Substitutions in a minibinder against a phosphotyrosine protein phosphatase domain

The target is a phosphotyrosine protein phosphatase I domain-containing protein from Hyphomicrobiales.

Target sequence: MRTVLFLCTGNYYRSRFAEELFNFRARADCAGWAAASRGIAVDLGHANVGPIAMATVKALRERGVAFERGDARAPLQLQIADLEAADHIVALKYAEHFPLMGKRFPSYVTAQEAPRIEYWRVDDVDAMTPDEALPLIEEEVDGLMRRLRAA

Starting binder sequence: GPPRLSRVIIRFRLGDRRYEFTMEAKMSAAALLRRFSTERRLANQGENVLHYYSERLGVDPDDYVLRRASIRENPDGSVTFTFEFRHKDDPDV

Backbone model:
């Protein structure tokens, strides 16, 4: 079993959608792969209310993902061990997450042997609505599964 | 430097009933005001407040709509979010 690690800043909204959607669809479409997700800066305590964004729950539900909000885990802080264990790493927004990774994990991002992080361009809610952002994540997840199958 | 802690007050109204909850954020009051300076981010916060607290309060969040949202820094340096939710069937008076 190989792992895709999805990253956003808070592990509350975008990376949670990516993780759950990937795991739901990969059973049929990308066997041998599973996803996890972490937040690069969960420790900032961004005044998030509840364990998971309601926009994520609604979008998963609309796509037939059997996901109960009451069973949702809290955001998880990214640790260096998570990066080292992952077979593929995706961060949801380059302009946001590239500098944050450099600040928070400088030894990892400068290591010559470290796996490359794939960066997407999916904005947080202040720049892009969930109705715009979550379909983009879905497209990227499906494309990623196709690439991982062919590898 | 070490992260700044702000006491955060979540104040909201469900119809005629008023509620208040407290949490902490590891952001300064100024950073919180900047983060929640847009109507979109405030509305999204209101949506999460409604759905998260509705189970605790025994209400169906789908029966309510957000009518007003704001954020302010208090004189003591804490931050208050204020939300007004109205039952979708209630006429505006």
């Amino acid at each position: 079993m190989r792992t895709v690690l999805f990253l956003c800043t808070g592990n509350y909204y975008r990376s949670r959608f990516a993780e759950e959607l990937f795991n739901f669809r990969a059973r049929a479409d990308c066997a041998g792969w599973a996803a996890a997700s972490r937040g690069i800066a969960v420790d900032l305590g961004h005044a998030n209310v509840g364990p998971i964004a309601m926009a994520t729950v609604k979008a998963l539900r609309e796509r037939g993902v059997a996901f109960e909000r009451g069973d949702a885990r809290a955001p998880l802080q990214l640790q260096i061990a998570d990066l080292e264990a992952a077979d593929h790493i995706v961060a949801l927004k380059y302009a946001e997450h590239f500098p944050l990774m450099g600040k928070r994990f400088p030894s990892y991002v400068t290591a010559q042997e470290a796996p490359r992080i794939e960066y997407w361009r999916v904005d947080d809610v202040d720049a892009m609505t969930p109705d715009e952002a979550l379909p983009l994540i879905e497209e990227e997840v499906d494309g990623l599964m196709r690439r991982l199958r062919a590898a | 430097g070490p992260p700044r802690l702000s006491r955060v007050i979540i104040r909201f109204r469900l119809g005629d009933r008023r509620y208040e909850f407290t949490m902490e954020a590891k952001m300064s009051a100024a950073a919180l005001l900047r983060r929640f300076s847009t109507e979109r981010r405030l509305a999204n916060q209101g949506e999460n407040v409604l759905h998260y607290y509705s189970e605790r309060l025994g209400v169906d969040p789908d029966d309510y709509v957000l009518r007003r949202a704001s954020i302010r820094e208090n004189p003591d340096g804490s931050v208050t979010f204020t939300f007004e939710f109205r039952h979708k069937d209630d006429p505006d008076v």

All structures and binding changes reported here are a computational model's predictions, not experimental observations.

1. His51Trp, in binder helix 2, is predicted to be helpful relative to the starting design. His51 lies against target Met54 and hydrogen-bonds through its backbone to target Arg69, whereas Trp51 spreads across target Ile52, Met54, Val57 and Arg69. A larger, less polar ring probably suits this mostly hydrophobic patch, enough to outweigh a lost salt bridge between binder Glu47 and target Lys58. This variant becomes the baseline.

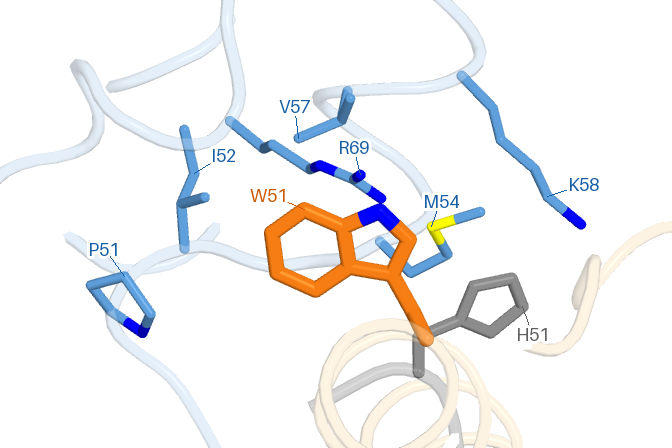
His51Trp, with the old side chain in gray, the new one in orange, and target Pro51, Ile52, Met54, Val57, Lys58 and Arg69 in blue. The close-ups each come from a single predicted structure, whose polar contacts are dashed; a bond that most other predictions lack is treated as absent in the text.

2. Tyr52Gly, at the next position in helix 2, scores far below the baseline. Tyr52 rests on the target loop at Val49, Gly50 and Pro51. With glycine, the model cannot place the binder reliably, so there are no new contacts to interpret. Losing the ring and destabilizing the helix are both plausible causes. Tyr52 stays.

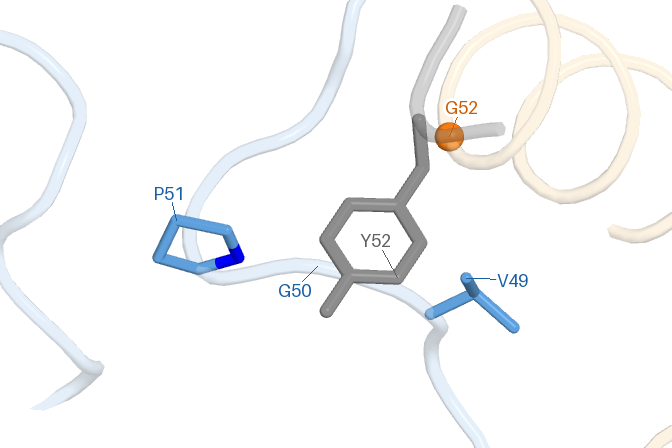
Tyr52Gly beside target Val49, Gly50 and Pro51.

3. With Arg41Lys, in helix 2, predicted affinity is lower. Arg41 forms salt bridges with target Asp124 and Asp126 and touches Val125, while lysine reaches only Asp126. Nearby, binder Arg40 shifts its hydrogen bond from the backbone of target Ala127 to that of Val125. The charge is unchanged, which suggests that arginine's broad guanidinium group is better shaped to span this acidic loop. The baseline keeps Arg41.

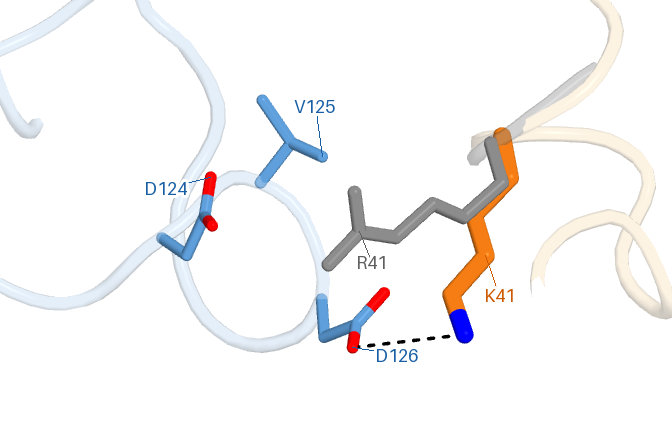
Arg41Lys with target Asp124, Val125 and Asp126.

4. Trp51Met and Glu55Asp, made together in helix 2, are predicted to be very harmful. Of the target patch that Trp51 covers, Met51 retains only Met54. The shorter Asp55 loses the salt bridge that Glu55 makes with target Arg69. Either loss could matter, and this variant cannot separate them. Neither substitution is kept.

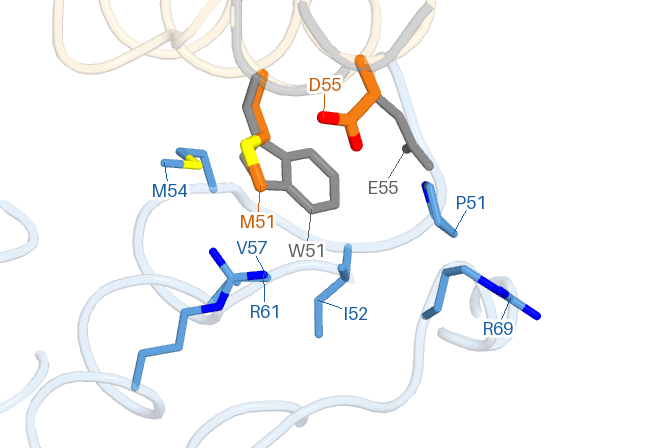
Trp51Met and Glu55Asp, with target residues including Ile52, Met54, Val57 and Arg69.

5. Pro3Leu, in a loop near the binder's N-terminus, scores about level with the baseline. Neither proline nor leucine makes a lasting contact with the target, which likely explains the indifference. Pro3 stays.

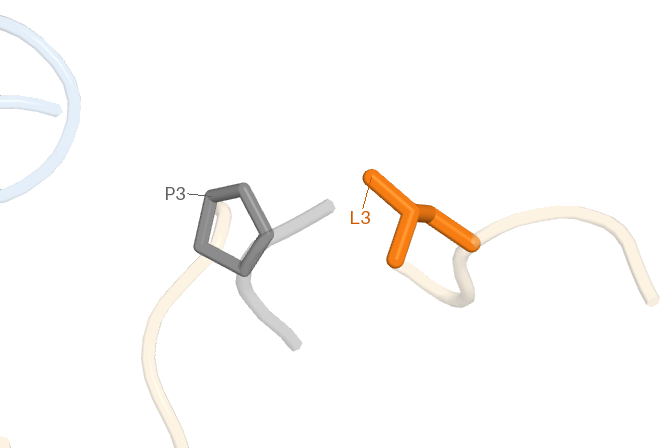
Pro3Leu, with the old binder laid onto the new pose and no target residue close enough to draw.

6. Asn44Ser, in helix 2, leaves predicted affinity about the same. Both side chains sit against target Val125, so exchanging one small polar residue for another appears to offer this nonpolar neighbor nothing new. The baseline is unchanged.

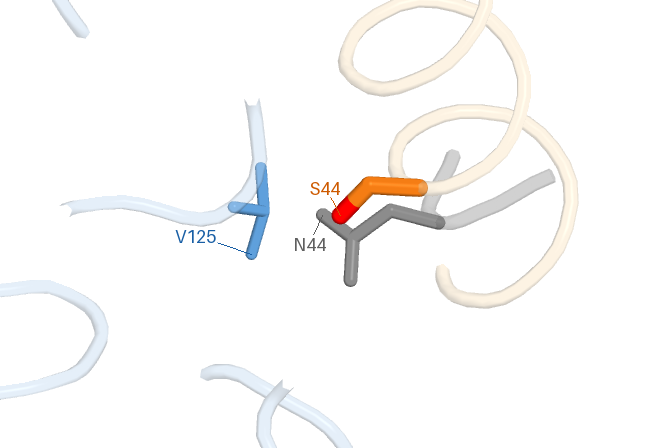
Asn44Ser next to target Val125.

7. Val49Ala, in binder helix 2, scores above the baseline. The binder residue touches the target's own Val49 both before and after, so the contacts do not explain the gain. Alanine favors helices more than the β-branched valine does, and its smaller size may ease the fit, but both ideas are conjecture. Ala49 is carried forward.

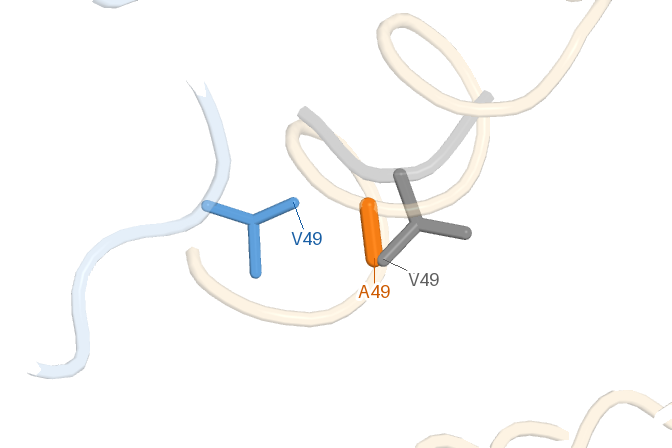
Binder Val49Ala facing target Val49.

8. Leu32Ile, in helix 1, is predicted to be harmless but brings no clear gain. Leucine only grazes target Ala47, and isoleucine meets it more fully. Binder Met23 and Gln45 gain contact with target Val49, while binder Arg40 loses its hydrogen bond to the backbone of target Ala127. These small shifts may offset one another. The baseline keeps Leu32.

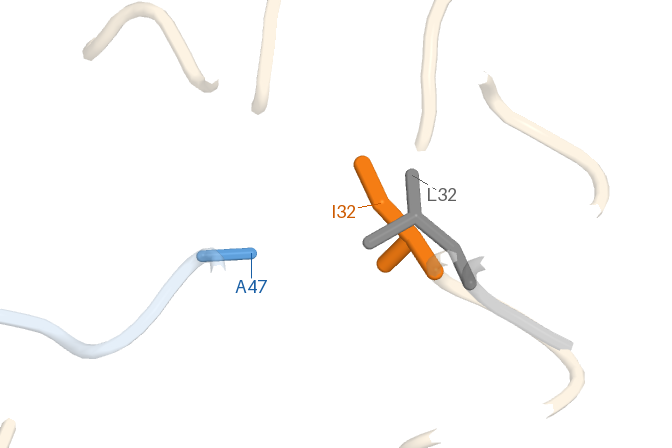
Leu32Ile near target Ala47.

9. With Leu32Ile in helix 1 and Asn44Phe in helix 2, predicted affinity is higher. Ile32 again meets target Ala47. Where Asn44 touches only target Val125, Phe44 also reaches Tyr12, Tyr13 and Ala53. Elsewhere, binder Ile10 gains contact with target Val49, and binder Met27 with target Leu44 and Ala47. Since Leu32Ile alone is neutral, the likely source of the gain is the phenyl ring settling among aromatic and aliphatic neighbors, although the substitutions could cooperate. Both enter the baseline.

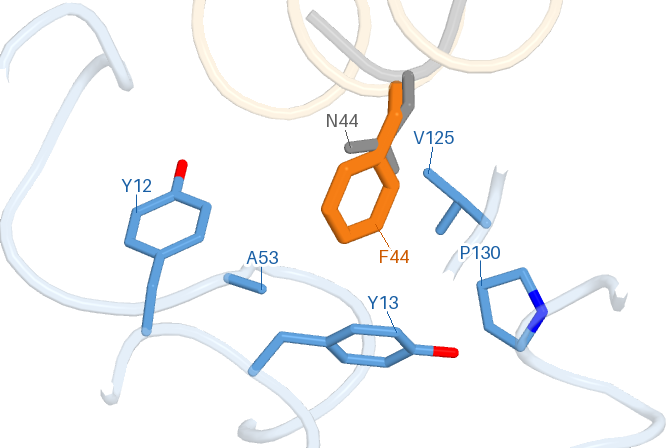
Asn44Phe among target Tyr12, Tyr13, Ala53, Val125 and Pro130.

10. Trp51Tyr, in helix 2, scores about the same as the new baseline. Tyrosine keeps target Met54 and Arg69, along with the hydrogen bond from its own backbone to Arg69, but gives up Ile52 and Val57. Neighboring binder Tyr52 gains a hydrogen bond to the backbone of target Ile52 and a contact with Arg69, which may compensate for the smaller ring. Trp51 stays.

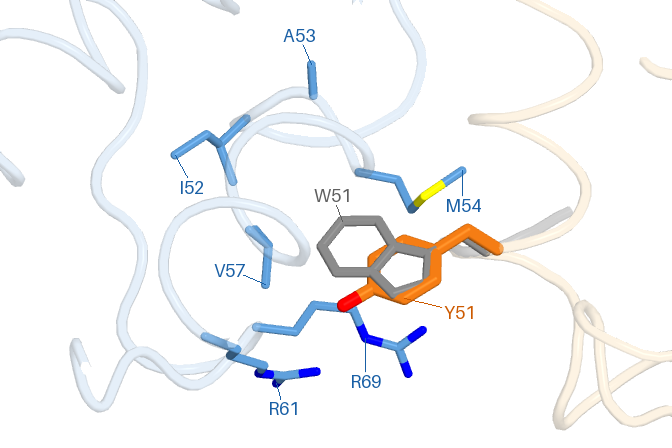
Trp51Tyr, with target residues including Ile52, Met54, Val57 and Arg69.

11. The pair Arg40Tyr and Tyr53Val, both in helix 2, is predicted to be harmful. Arg40 lies along target Val125 and Asp126 and hydrogen-bonds to the backbone of Ala127, whereas Tyr40 touches only Asp126. Val53 loses the contact that Tyr53 has with target Val49. Binder Gln45 also loses its packing against target Asn48 and Val49, and binder Lys26 its backbone hydrogen bond to target His46. With separate target loops affected, the drop cannot be assigned to either substitution. Both are discarded.

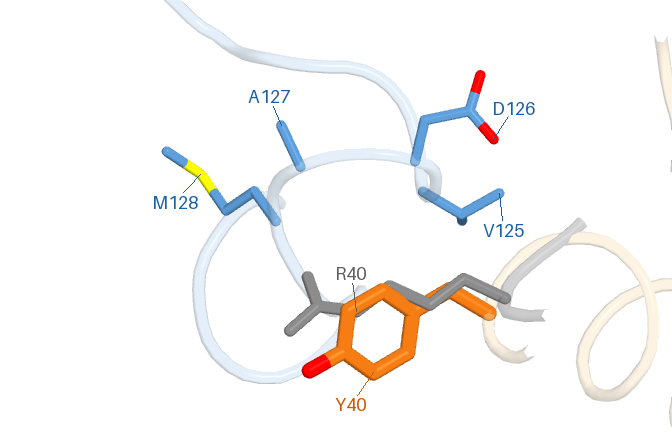
Arg40Tyr beside target Val125, Asp126, Ala127 and Met128.

12. Met23Gln, in strand 2, makes no clear difference to predicted affinity. Methionine's nonpolar contact with target Ala47 gives way to hydrogen bonds with the backbone of target Ala47 and Asn48, and binder Gln45 stops leaning on target Val49. The new bonds may only repay the cost of removing the amide from water. Met23 is retained.

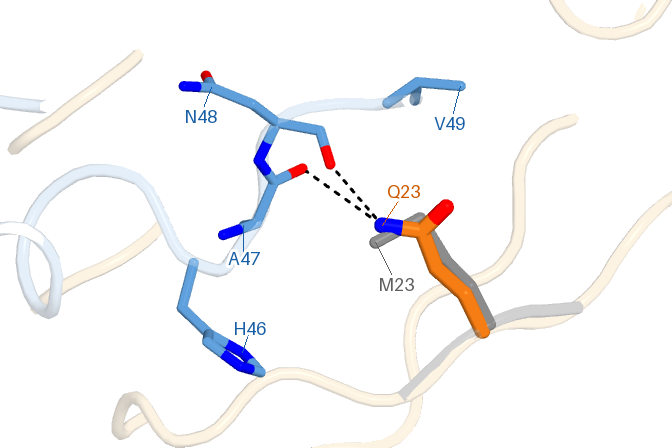
Met23Gln with target His46, Ala47, Asn48 and Val49.

13. Arg56Glu, in helix 2, is predicted to be harmless. Neither side chain holds a stable contact with the target, so even a charge reversal seems to matter little here. The baseline does not change.

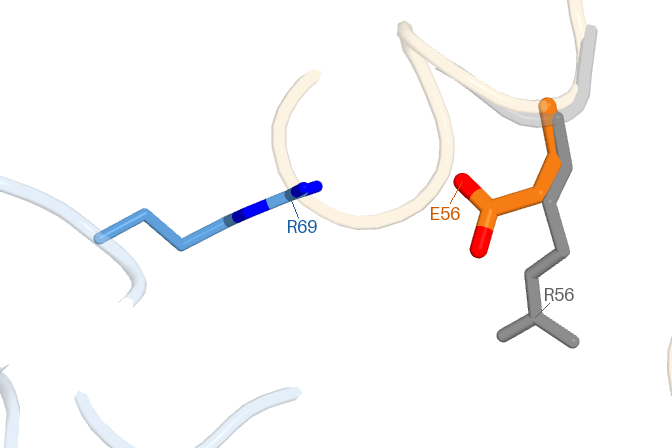
Arg56Glu, shown with target Arg69.

14. Glu24Gln, in strand 2, scores on a par with the baseline. Both residues merely brush target His46, suggesting that the negative charge contributes little at this edge of the interface. Glu24 stays.

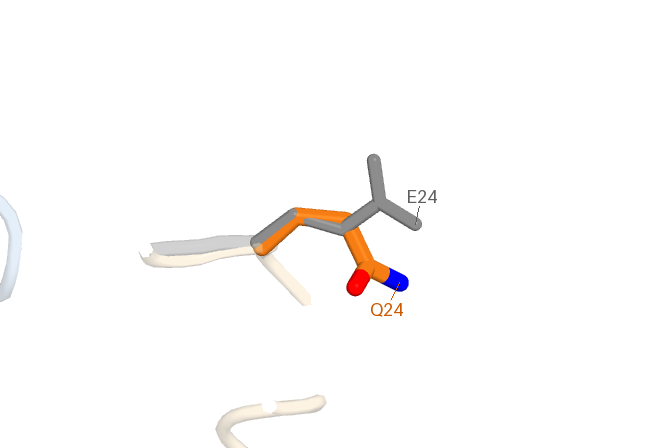
Glu24Gln, with no target residue near enough to be drawn.

15. With Ile10Val, in strand 1, predicted affinity is essentially unchanged. Isoleucine rests against target Val49, and the shorter valine scarcely reaches it. This contact therefore appears to be a minor one. The substitution is not carried forward.

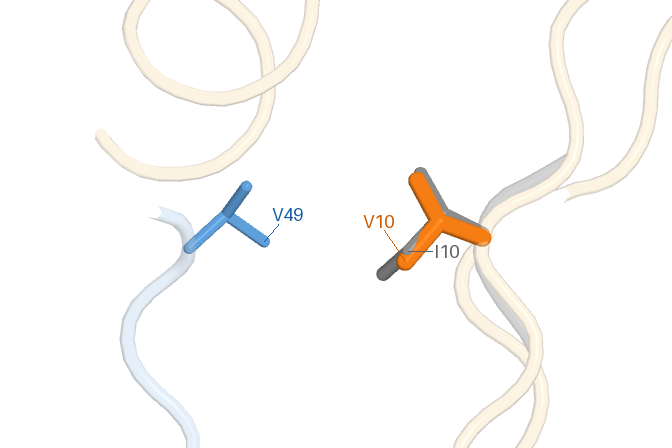
Ile10Val near target Val49.

16. Trp51Phe, in helix 2, is predicted to be harmless, with no clear benefit. Phenylalanine loses target Ile52 but keeps Met54, Val57 and Arg69, including the backbone hydrogen bond. Binder Tyr52 picks up target Ile52 and Arg69, as it does in variant 10. Tryptophan, tyrosine and phenylalanine score alike, so a hydrophobic aromatic face probably matters more than the particular ring. The baseline keeps Trp51.

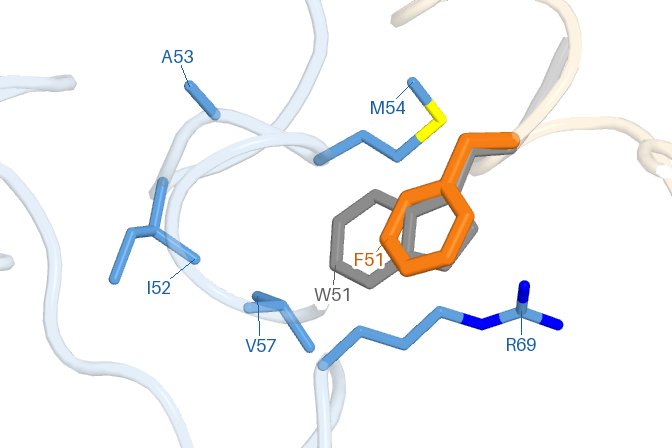
Trp51Phe with target Ile52, Ala53, Met54, Val57 and Arg69.

17. Arg40Ser, in helix 2, scores close to the baseline. Serine gives up arginine's contacts along target Val125 to Ala127 and instead hydrogen-bonds to the backbone of Val125. A positive charge thus seems dispensable here. This points toward Tyr53Val as the cause of the drop in variant 11, though a bulky Tyr40 with no such hydrogen bond could carry its own cost. Arg40 stays.

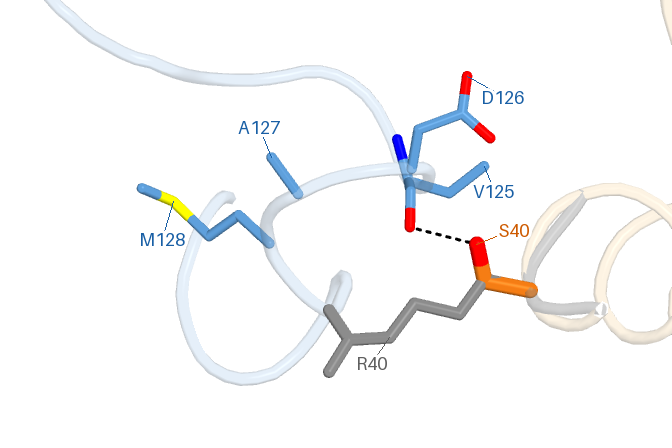
Arg40Ser alongside target Val125, Asp126, Ala127 and Met128.

18. Ile10Met, in strand 1, leaves predicted affinity about where it is. Methionine touches target Val49 as isoleucine does. Binder Tyr52 gains contacts with target Ile52 and Arg69, while binder Gln45 loses those with target Asn48 and Val49, possibly an even trade. Ile10 is retained.

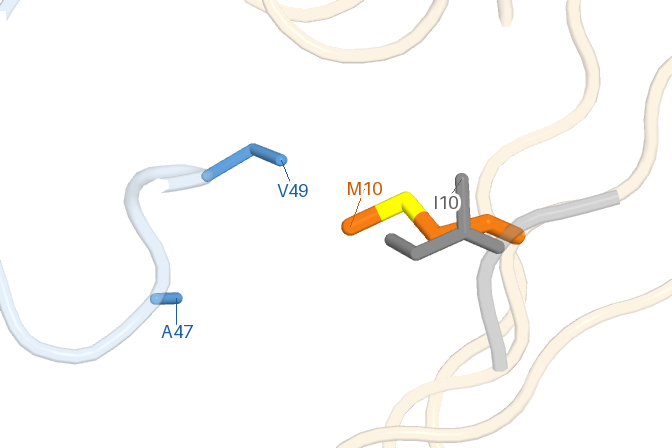
Ile10Met near target Ala47 and Val49.

The best design overall is variant 9, which carries Leu32Ile, Asn44Phe, Val49Ala and His51Trp. It scores far above the starting design, and its interface is predicted with confidence.

Final binder sequence: GPPRLSRVIIRFRLGDRRYEFTMEAKMSAAAILRRFSTERRLAFQGENALWYYSERLGVDPDDYVLRRASIRENPDGSVTFTFEFRHKDDPDV

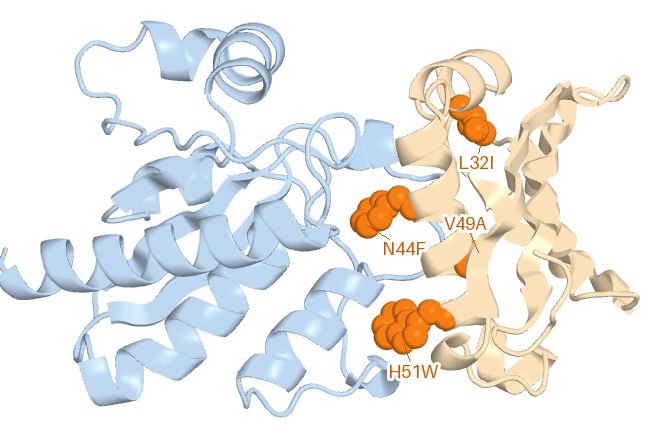
The whole final complex, with the target in pale blue, the binder in pale orange and the side chains that differ from the start as orange spheres.

The predictions favor a binder whose helix 2 lays aromatic side chains across the target's nonpolar surfaces. Binder position 44 does well with phenylalanine, which reaches target Tyr12, Tyr13, Ala53 and Val125. Position 51 accepts tryptophan, tyrosine or phenylalanine over target Met54 and Arg69. Binder Tyr52 is best kept against the target loop from Val49 to Pro51, and among these large rings, binder position 49 does better with alanine than with valine.

On the polar side, the predictions favor arginine at binder position 41, bridging target Asp124 and Asp126. Binder Gln45 and Asn48 also supply hydrogen bonds in the final model, though no variant tests them. Binder positions 3, 10, 23, 24, 32 and 56 tolerate the single substitutions tried without benefiting from them, and position 40 tolerates serine.

The changes to avoid, as modelled, are glycine at binder position 52 and lysine at 41, along with the pairs Trp51Met with Glu55Asp and Arg40Tyr with Tyr53Val. Because those pairs are never separated, the cautious choice is to keep an aromatic ring at 51, Glu55 within reach of target Arg69, and Tyr53 against target Val49.